Nanobody replacements at the surface of a DUF3892 protein

The target was a DUF3892 domain-containing protein from a Chloroflexota bacterium, and the sequence used may be just one domain of it. The site covered a helical stretch, neighbouring strands and nearby loops, with both hydrophobic and charged side chains.

Target sequence: MEAGRATPSETMRQSIRVECIVRTDRVSPHYRIRAIGGRSREGEPWRLSEEAAIAAIENERATFYVEWPKGRRLDIVVGQGLGKTYLKAERDGESPETLLGLPDCG

Starting nanobody (VHH): QVQLQESGGGLVQPGGSLRLSCAASGTSLSSSLMGWYRQAPGKERELVASILIFSLTKYAESVEGRFTISRDNVKNTLYLQMNSLKPEDTAMYYCRDESSKSWGQGTQVTVSS

Computed backbone of the complex, before any changes:
Amino acid sequence: MEAGRATPSETMRQSIRVECIVRTDRVSPHYRIRAIGGRSREGEPWRLSEEAAIAAIENERATFYVEWPKGRRLDIVVGQGLGKTYLKAERDGESPETLLGLPDCG
Amino acid sequence: QVQLQESGGGLVQPGGSLRLSCAASGTSLSSSLMGWYRQAPGKERELVASILIFSLTKYAESVEGRFTISRDNVKNTLYLQMNSLKPEDTAMYYCRDESSKSWGQGTQVTVSS
Repeated sequence: MEAGRATPSETMRQSIRVECIVRTDRVSPHYRIRAIGGRSREGEPWRLSEEAAIAAIENERATFYVEWPKGRRLDIVVGQGLGKTYLKAERDGESPETLLGLPDCG
Repeated sequence: QVQLQESGGGLVQPGGSLRLSCAASGTSLSSSLMGWYRQAPGKERELVASILIFSLTKYAESVEGRFTISRDNVKNTLYLQMNSLKPEDTAMYYCRDESSKSWGQGTQVTVSS
């Protein structure tokens, strides 16, 4: 049976897989992510600054997730620490280790 | 720093069209969440349209089907094509970069006989 109780496109159309990051050279992990990125269904690369992704989450215009090798999906959330808002995966502690483990966007 | 400059407002008859432009500097529109807002006299500023990567757009119900948000990444310019304008669309229109929370100065649109 399909679990396709998915409502029409509105609730699901803004869920975006993050596949890579662009890093800064900053020492603090809270400042280490410049941008997130990935590819569209058509294969076109996309990028969003960390600030744009945070704004998209807070304004409920999109959600983002990473997909772990074993099919596990983790949502990306907005964290706060040391006076900074930043992106992290749910279940990460204060450091955004899951995102920092992604490949560079190339 | 981010600077946004709107243009293209004016006086138009009901049923007419206008295209607003927002020239941006200090930010790359291709990597930003951008929006158009409007504020009519006596009302709160409201989101009219927003655009995220590719063609991920959102519209207020009152303008859906009549307005189209777009951008030109080469010119770093955001647009709002407004068709089938109604008196209710009369407002000051503002461009916003949601990433930096920066606003433009606004451009007046007046729809009147």

Numbering is sequential along each chain and follows no antibody scheme. Every structure and every effect on binding described here was predicted by computation, and none was measured.

At the start, the binder's CDR2 residues L52, I53, F54 and L56 covered a patch around target I16, W46 and L48, while binder S50 hydrogen bonded to target R61. In CDR1, S31 made a backbone hydrogen bond with target S49, and L33 lay against the helix. CDR3 reached the helix through E98 and S99.

A script chose the replacements, and each variant was built on and compared with the best design so far, called the baseline. Replacement positions always refer to the binder.

The first variant changed L to I at position 56 in CDR2, where the leucine touched target I16. Predicted binding was about the same, so the starting design remained the baseline. The pose shifted, the isoleucine met target Q14, and binder F54 picked up I16, which may have compensated.

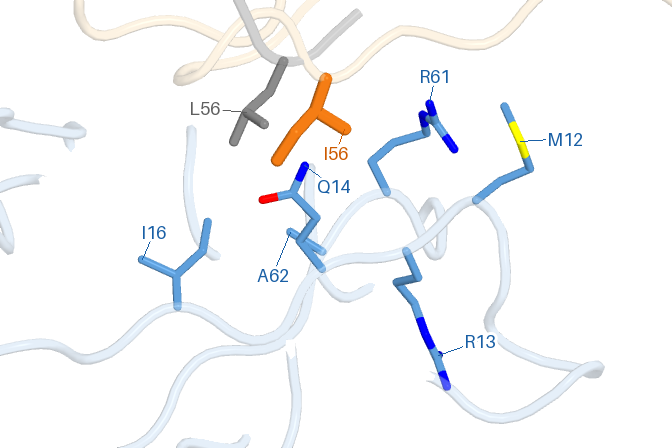
L to I at position 56 near target Q14, I16 and R61, with the old side chain gray, the new one orange and target residues blue. Only one of the repeated predictions is pictured each time, with dashes for its possible hydrogen bonds; the discussion ignores those that don't recur across predictions.

Next came K to Y at position 58 in CDR2, where the lysine had no steady target contact. This was predicted to leave binding much as it was, and it was not kept. In a shifted pose the tyrosine lay against target R61, but binder F54 lost target E44. Aromatic rings often pair well with arginine, yet no net benefit appeared.

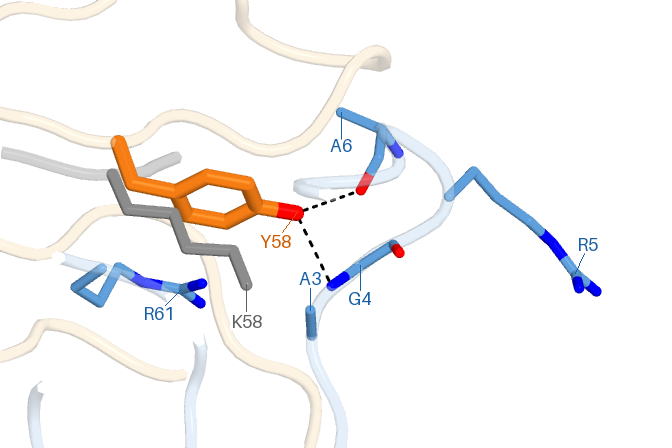
K to Y at position 58, with target R5, A6 and R61.

F to W at position 54 replaced a CDR2 ring that touched target S40, E44 and W46. No real change in binding was predicted, and the baseline stood. The pose moved and the tryptophan retained only W46, suggesting that the extra ring area found nothing useful to cover.

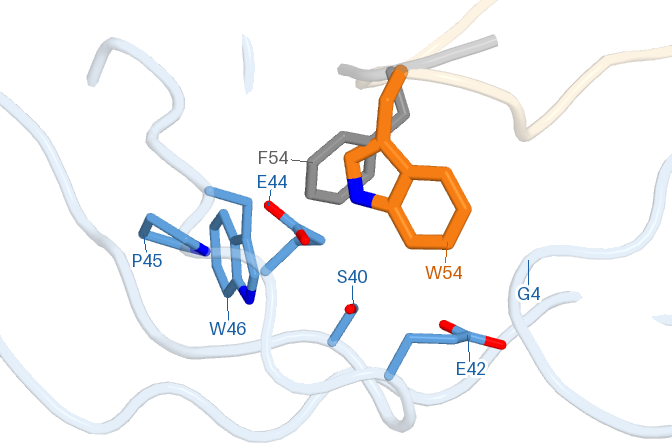
F to W at position 54, with target S40, E44 and W46.

In CDR3, E to D at position 98 shortened a side chain that hydrogen bonded to target N59. Modelled binding held about level, and the glutamate stayed. The aspartate only grazed target A55 and N59, so the hydrogen bond probably contributed little.

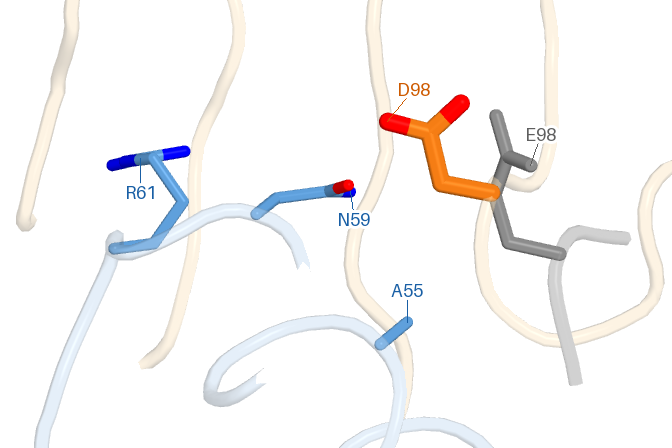
E to D at position 98, with target A55, N59 and R61.

Another variant combined S to D at position 32 in CDR1 with S to T at position 99 in CDR3. Binder S32 had brushed target L48 and A52, while S99 rested against target E51 and A52. The pair was predicted to diminish binding greatly and was dropped. The threonine kept the serine's partners and the aspartate grazed only A52, but the backbone hydrogen bond from binder S31 to target S49 disappeared. A charge beside a nonpolar surface may have disturbed CDR1, though the two replacements could not be separated.

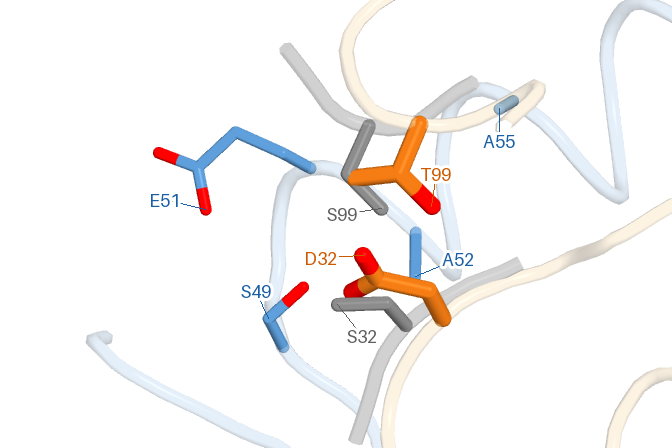
S to D at position 32 and S to T at position 99, with target S49, E51, A52 and A55.

L to I at position 33 was then tried with L to F at position 56. The first leucine contacted target A55, A56 and R61, and the second target I16. Predicted binding fell sharply, and the baseline was retained. The complex could not be modelled reliably, so there were no contacts to interpret. Either the altered branching against the helix or the larger ring might have been hard to accommodate.

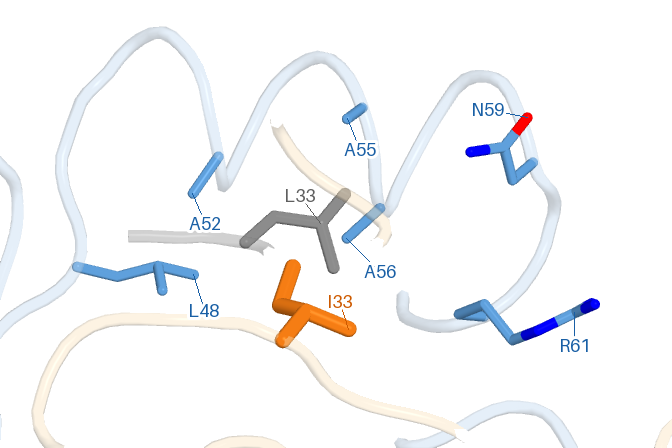
L to I at position 33, with target A55, A56 and R61.

The next variant paired F to L at position 54 with S to D at position 55, both in CDR2. The phenylalanine touched target S40, E44 and W46, and the serine had no lasting partner. Together they were predicted to boost binding, and this became the baseline. The leucine kept S40 and W46, the aspartate made no steady contact, and binder L52 lost target A56. These contacts did not explain the gain, and neither replacement could be credited alone.

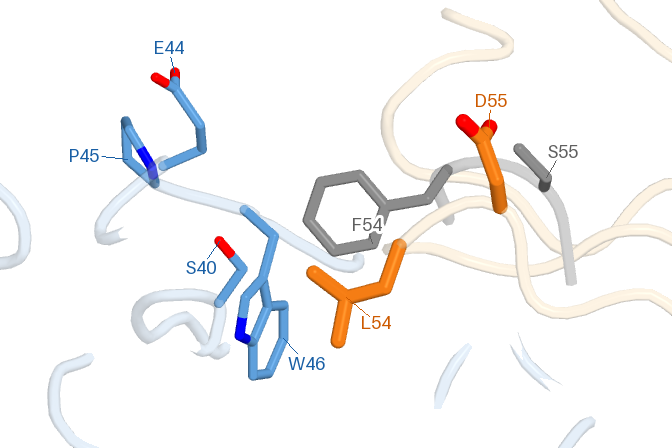
F to L at position 54 and S to D at position 55, with target S40, E44 and W46.

S to Y at position 31 came with K to M at position 58. The serine made the backbone hydrogen bond to target S49, and in this baseline the lysine touched target E10 and R61. The combination was predicted to diminish binding and was set aside. The tyrosine preserved the backbone bond and added target R47, while the methionine met target M12 and R61. Removing a positive charge near E10 may have cost something, as may the ring's bulk.

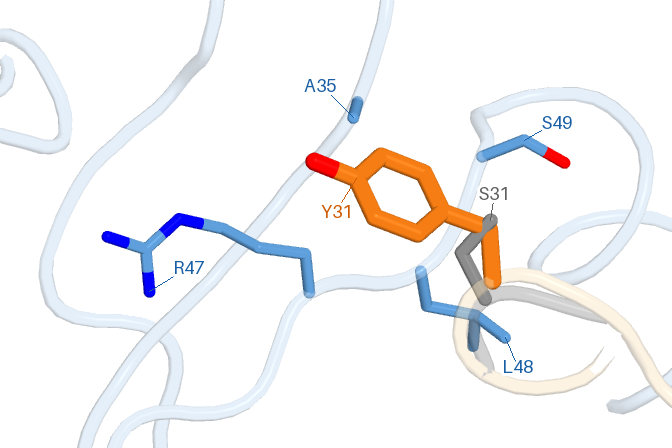
S to Y at position 31, with target A35, R47, L48 and S49.

S to L at position 50 and S to I at position 99 followed. Binder S50 hydrogen bonded to target R61, and S99 sat against target E51 and A52. A large loss of binding was predicted, so both serines stayed. No trustworthy pose emerged. Leucine has no hydroxyl to offer the arginine, and either larger side chain could have crowded the interface.

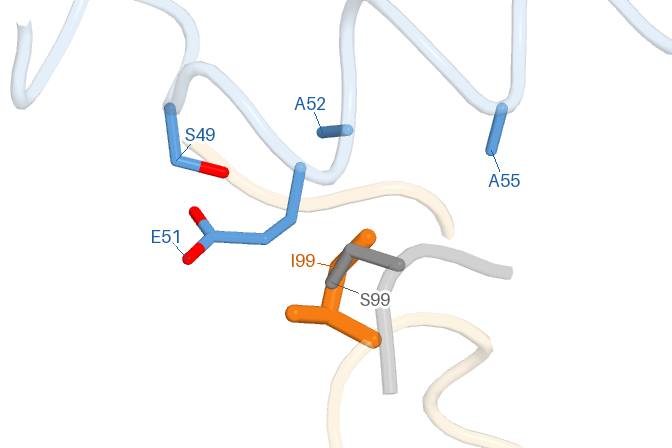
S to I at position 99, with target E51, A52 and A55.

L to I at position 56 was tested on the current baseline, where the leucine touched target Q14 and I16 and its backbone hydrogen bonded to target R61. Predicted binding hardly moved, and the leucine remained. In a shifted pose the isoleucine kept Q14 and I16 but lost the hydrogen bond. Binder L52 regained target A56 and binder L54 reached I16, perhaps balancing that loss.

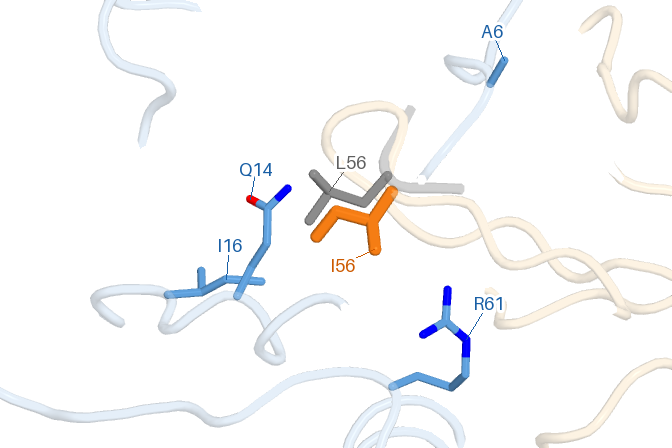
L to I at position 56, with target Q14, I16 and R61.

Within CDR1, S to Y at position 30 was combined with S to D at position 32. The first serine skimmed target R47, and the second target L48 and A52. This variant was predicted to diminish binding severely and was discarded. The pose shifted, yet the new residues made the same faint contacts, offering no direct explanation. Both variants carrying D32 had fared very poorly, which made it a suspect, although it was never tested alone.

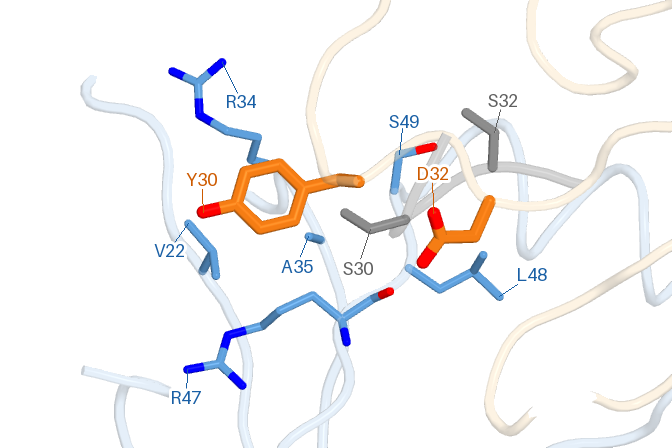
S to Y at position 30 and S to D at position 32, with the old binder laid onto the new pose near target R47, L48 and S49.

Then came S to E at position 31, where the serine's contact was its backbone hydrogen bond to target S49. The replacement was predicted to boost binding and joined L54 and D55 in the baseline. The glutamate kept that bond, lay along target R47 and formed a salt bridge with target R34, while binder L52 recovered target A56. The earlier tyrosine variant had also gained the R47 and A56 contacts, so the charge pairing was the likeliest source of the benefit.

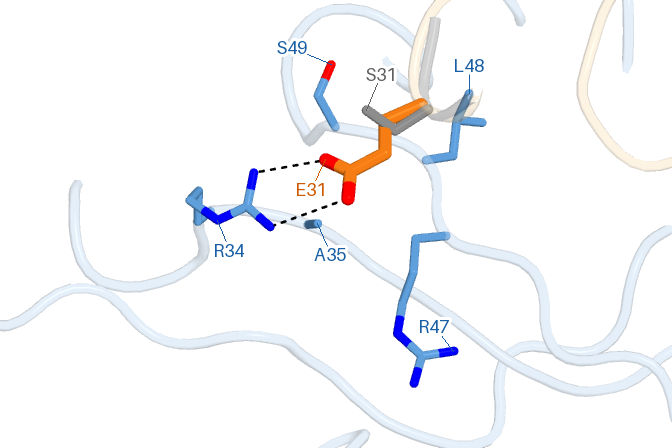
S to E at position 31, with target R34, R47 and S49.

I to Y at position 53 was paired with L to I at position 56. Binder I53 nestled among target I16, W46 and L48, while L56 touched I16 and made a backbone hydrogen bond to target R61. Computed binding dropped steeply, and the pair was rejected. The tyrosine held only W46, and the new isoleucine traded I16 for target Q14 while keeping the hydrogen bond. Since I56 alone had been tolerated, the probable cause was a large, polar-tipped ring fitting badly into the hydrophobic patch.

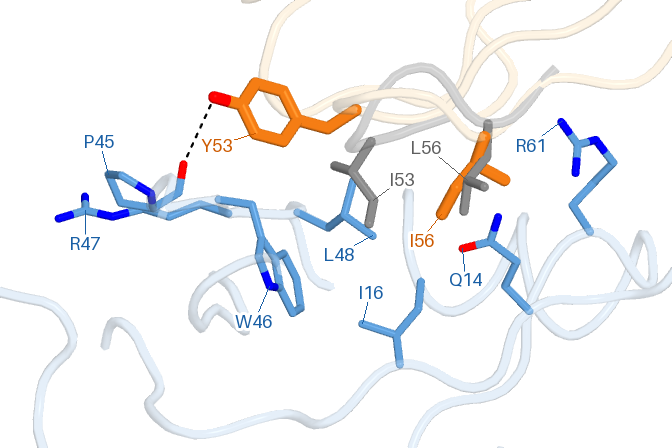
I to Y at position 53 and L to I at position 56, with target Q14, I16, W46 and L48.

L to I at position 29 altered a CDR1 residue with no steady target contact. Binding was predicted to be essentially unchanged, and the baseline stood. The isoleucine also stayed clear of the target, which presumably explained the indifference.

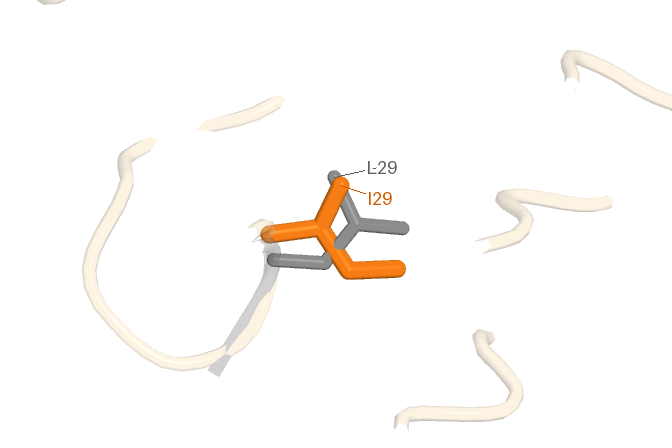
L to I at position 29, with no target residue close enough to be drawn.

L to I at position 29 was next combined with L to I at position 56. The former leucine had no regular partner, and the latter met target I16 and, through its backbone, R61. The prediction showed no appreciable change in binding, so neither was adopted. Binder I29 remained out of contact, I56 kept I16 without the hydrogen bond, and binder L33 lost target A56. Those losses were apparently affordable.

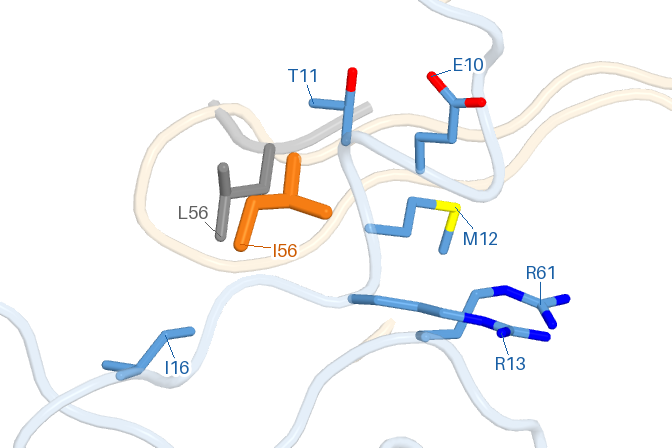
L to I at position 56, with target M12, I16 and R61.

L to I at position 56 was also tried alone on this baseline, replacing the leucine that touched target I16 and backbone-bonded to R61. Predicted binding stayed level, and the leucine was kept. The isoleucine touched target Q14 and I16 without the hydrogen bond, and binder K58 came near the like-charged R61. This neutral result strengthened the case against the tyrosine at position 53 in the earlier pair.

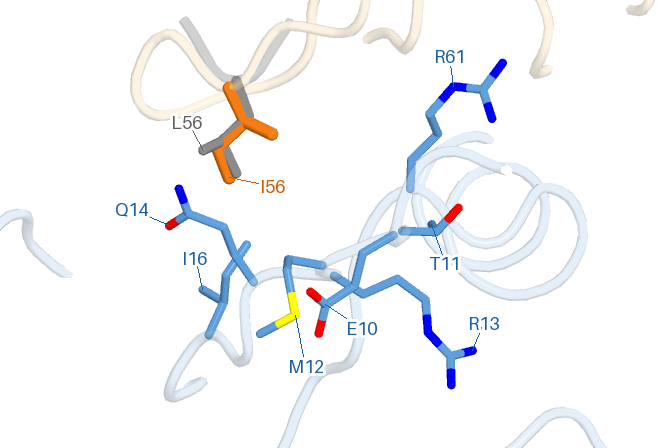
L to I at position 56, with target Q14, I16 and R61.

Another variant joined L to I at position 56 with K to Y at position 58. The leucine had the same I16 and R61 contacts, and the lysine also lay against target R61. They were predicted to make little difference to binding and were not carried forward. The pose shifted, with the isoleucine on target Q14 and I16, the tyrosine on R61, and binder S99 parted from target E51. Here too, a ring beside the arginine seemed to offer no advantage.

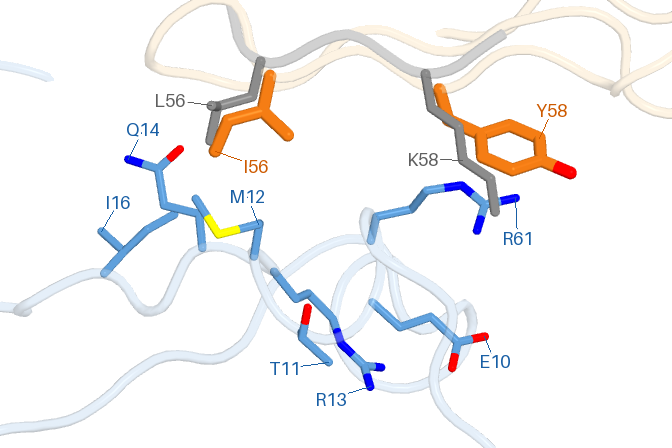
L to I at position 56 and K to Y at position 58, with target Q14, I16 and R61.

T to G at position 57 in CDR2 accompanied S to T at position 99. The old threonine brushed target R61, and the serine touched target E51 and A52. This was predicted to diminish binding, leaving the baseline in place. The glycine had no steady contact, and T99 kept the serine's partners. In the shifted pose, R61 lost its hydrogen bonds to binder S50 and L56 and its contact with K58, gaining a bond to framework Y37 instead. Glycine may have loosened CDR2, though the threonine at 99 could also have moved the binder.

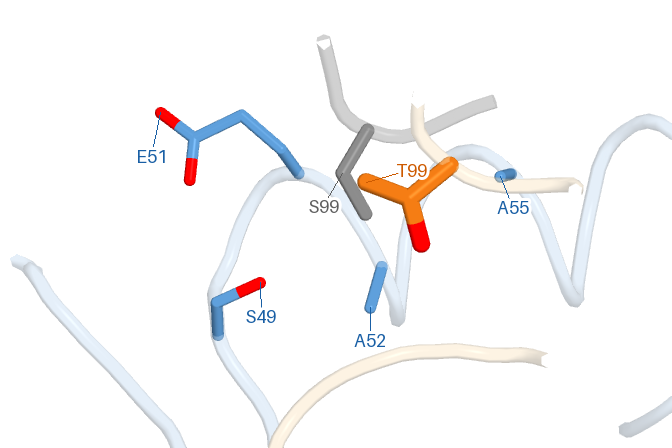
S to T at position 99, with target E51, A52 and A55.

S to I at position 28 was tried with L to I at position 29, two CDR1 sites lacking steady target contacts. Modelled binding was about the same, and the baseline was retained. Neither isoleucine engaged the target, so the added hydrophobic surface probably had nothing to work with. Binder L33 lost target A56 without evident cost.

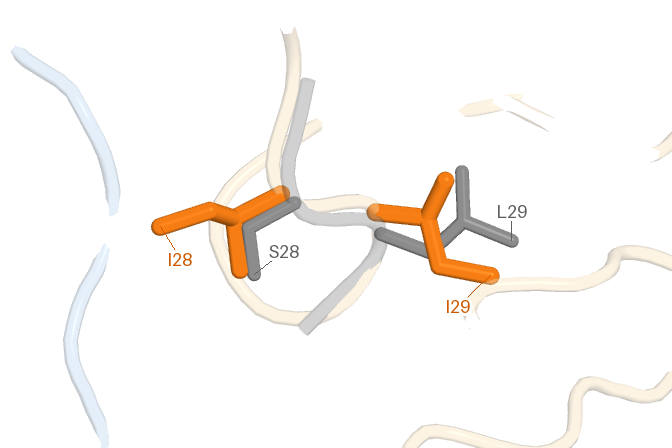
S to I at position 28 and L to I at position 29, with no target residue close enough to be drawn.

The best design overall carried S to E at position 31, F to L at position 54 and S to D at position 55. It was predicted to bind far better than the starting nanobody, and its interface was modelled with confidence.

Final nanobody: QVQLQESGGGLVQPGGSLRLSCAASGTSLSESLMGWYRQAPGKERELVASILILDLTKYAESVEGRFTISRDNVKNTLYLQMNSLKPEDTAMYYCRDESSKSWGQGTQVTVSS

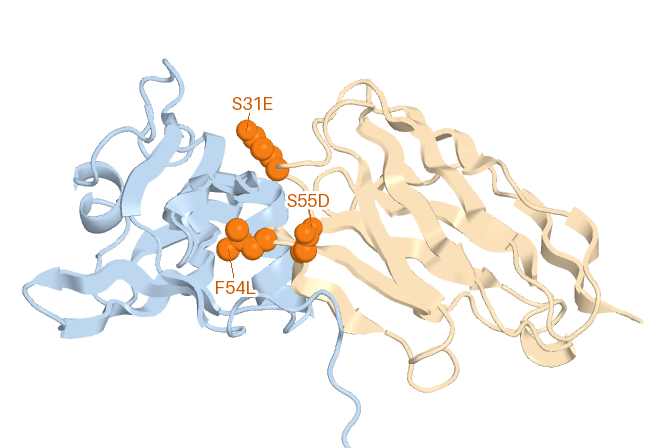
The whole final complex, with the target pale blue, the binder pale orange and side chains that differ from the start as orange spheres.

Taken together, the predictions favored aliphatic CDR2 side chains at positions 52, 53, 54 and 56 over the target's I16, W46 and L48 patch. Isoleucine suited position 53, leucine at 54 did well in company with aspartate at 55, and position 56 accepted leucine or isoleucine. The clearest single gain came from glutamate at position 31, which reached target R34 while preserving the backbone bond to S49. The favored design also kept L33 against the target helix, a small S99 beside target E51 and A52, and S50, the L56 backbone and K58 around target R61.

The predictions argued most directly against tyrosine at position 53. Aspartate at 32, larger residues at 50 or 99, glycine at 57, and the pairs Y31 with M58 and I33 with F56 also looked best avoided, along with Y30, though that evidence came only from combined replacements. Isoleucines at positions 28 and 29, away from the target, brought no predicted benefit.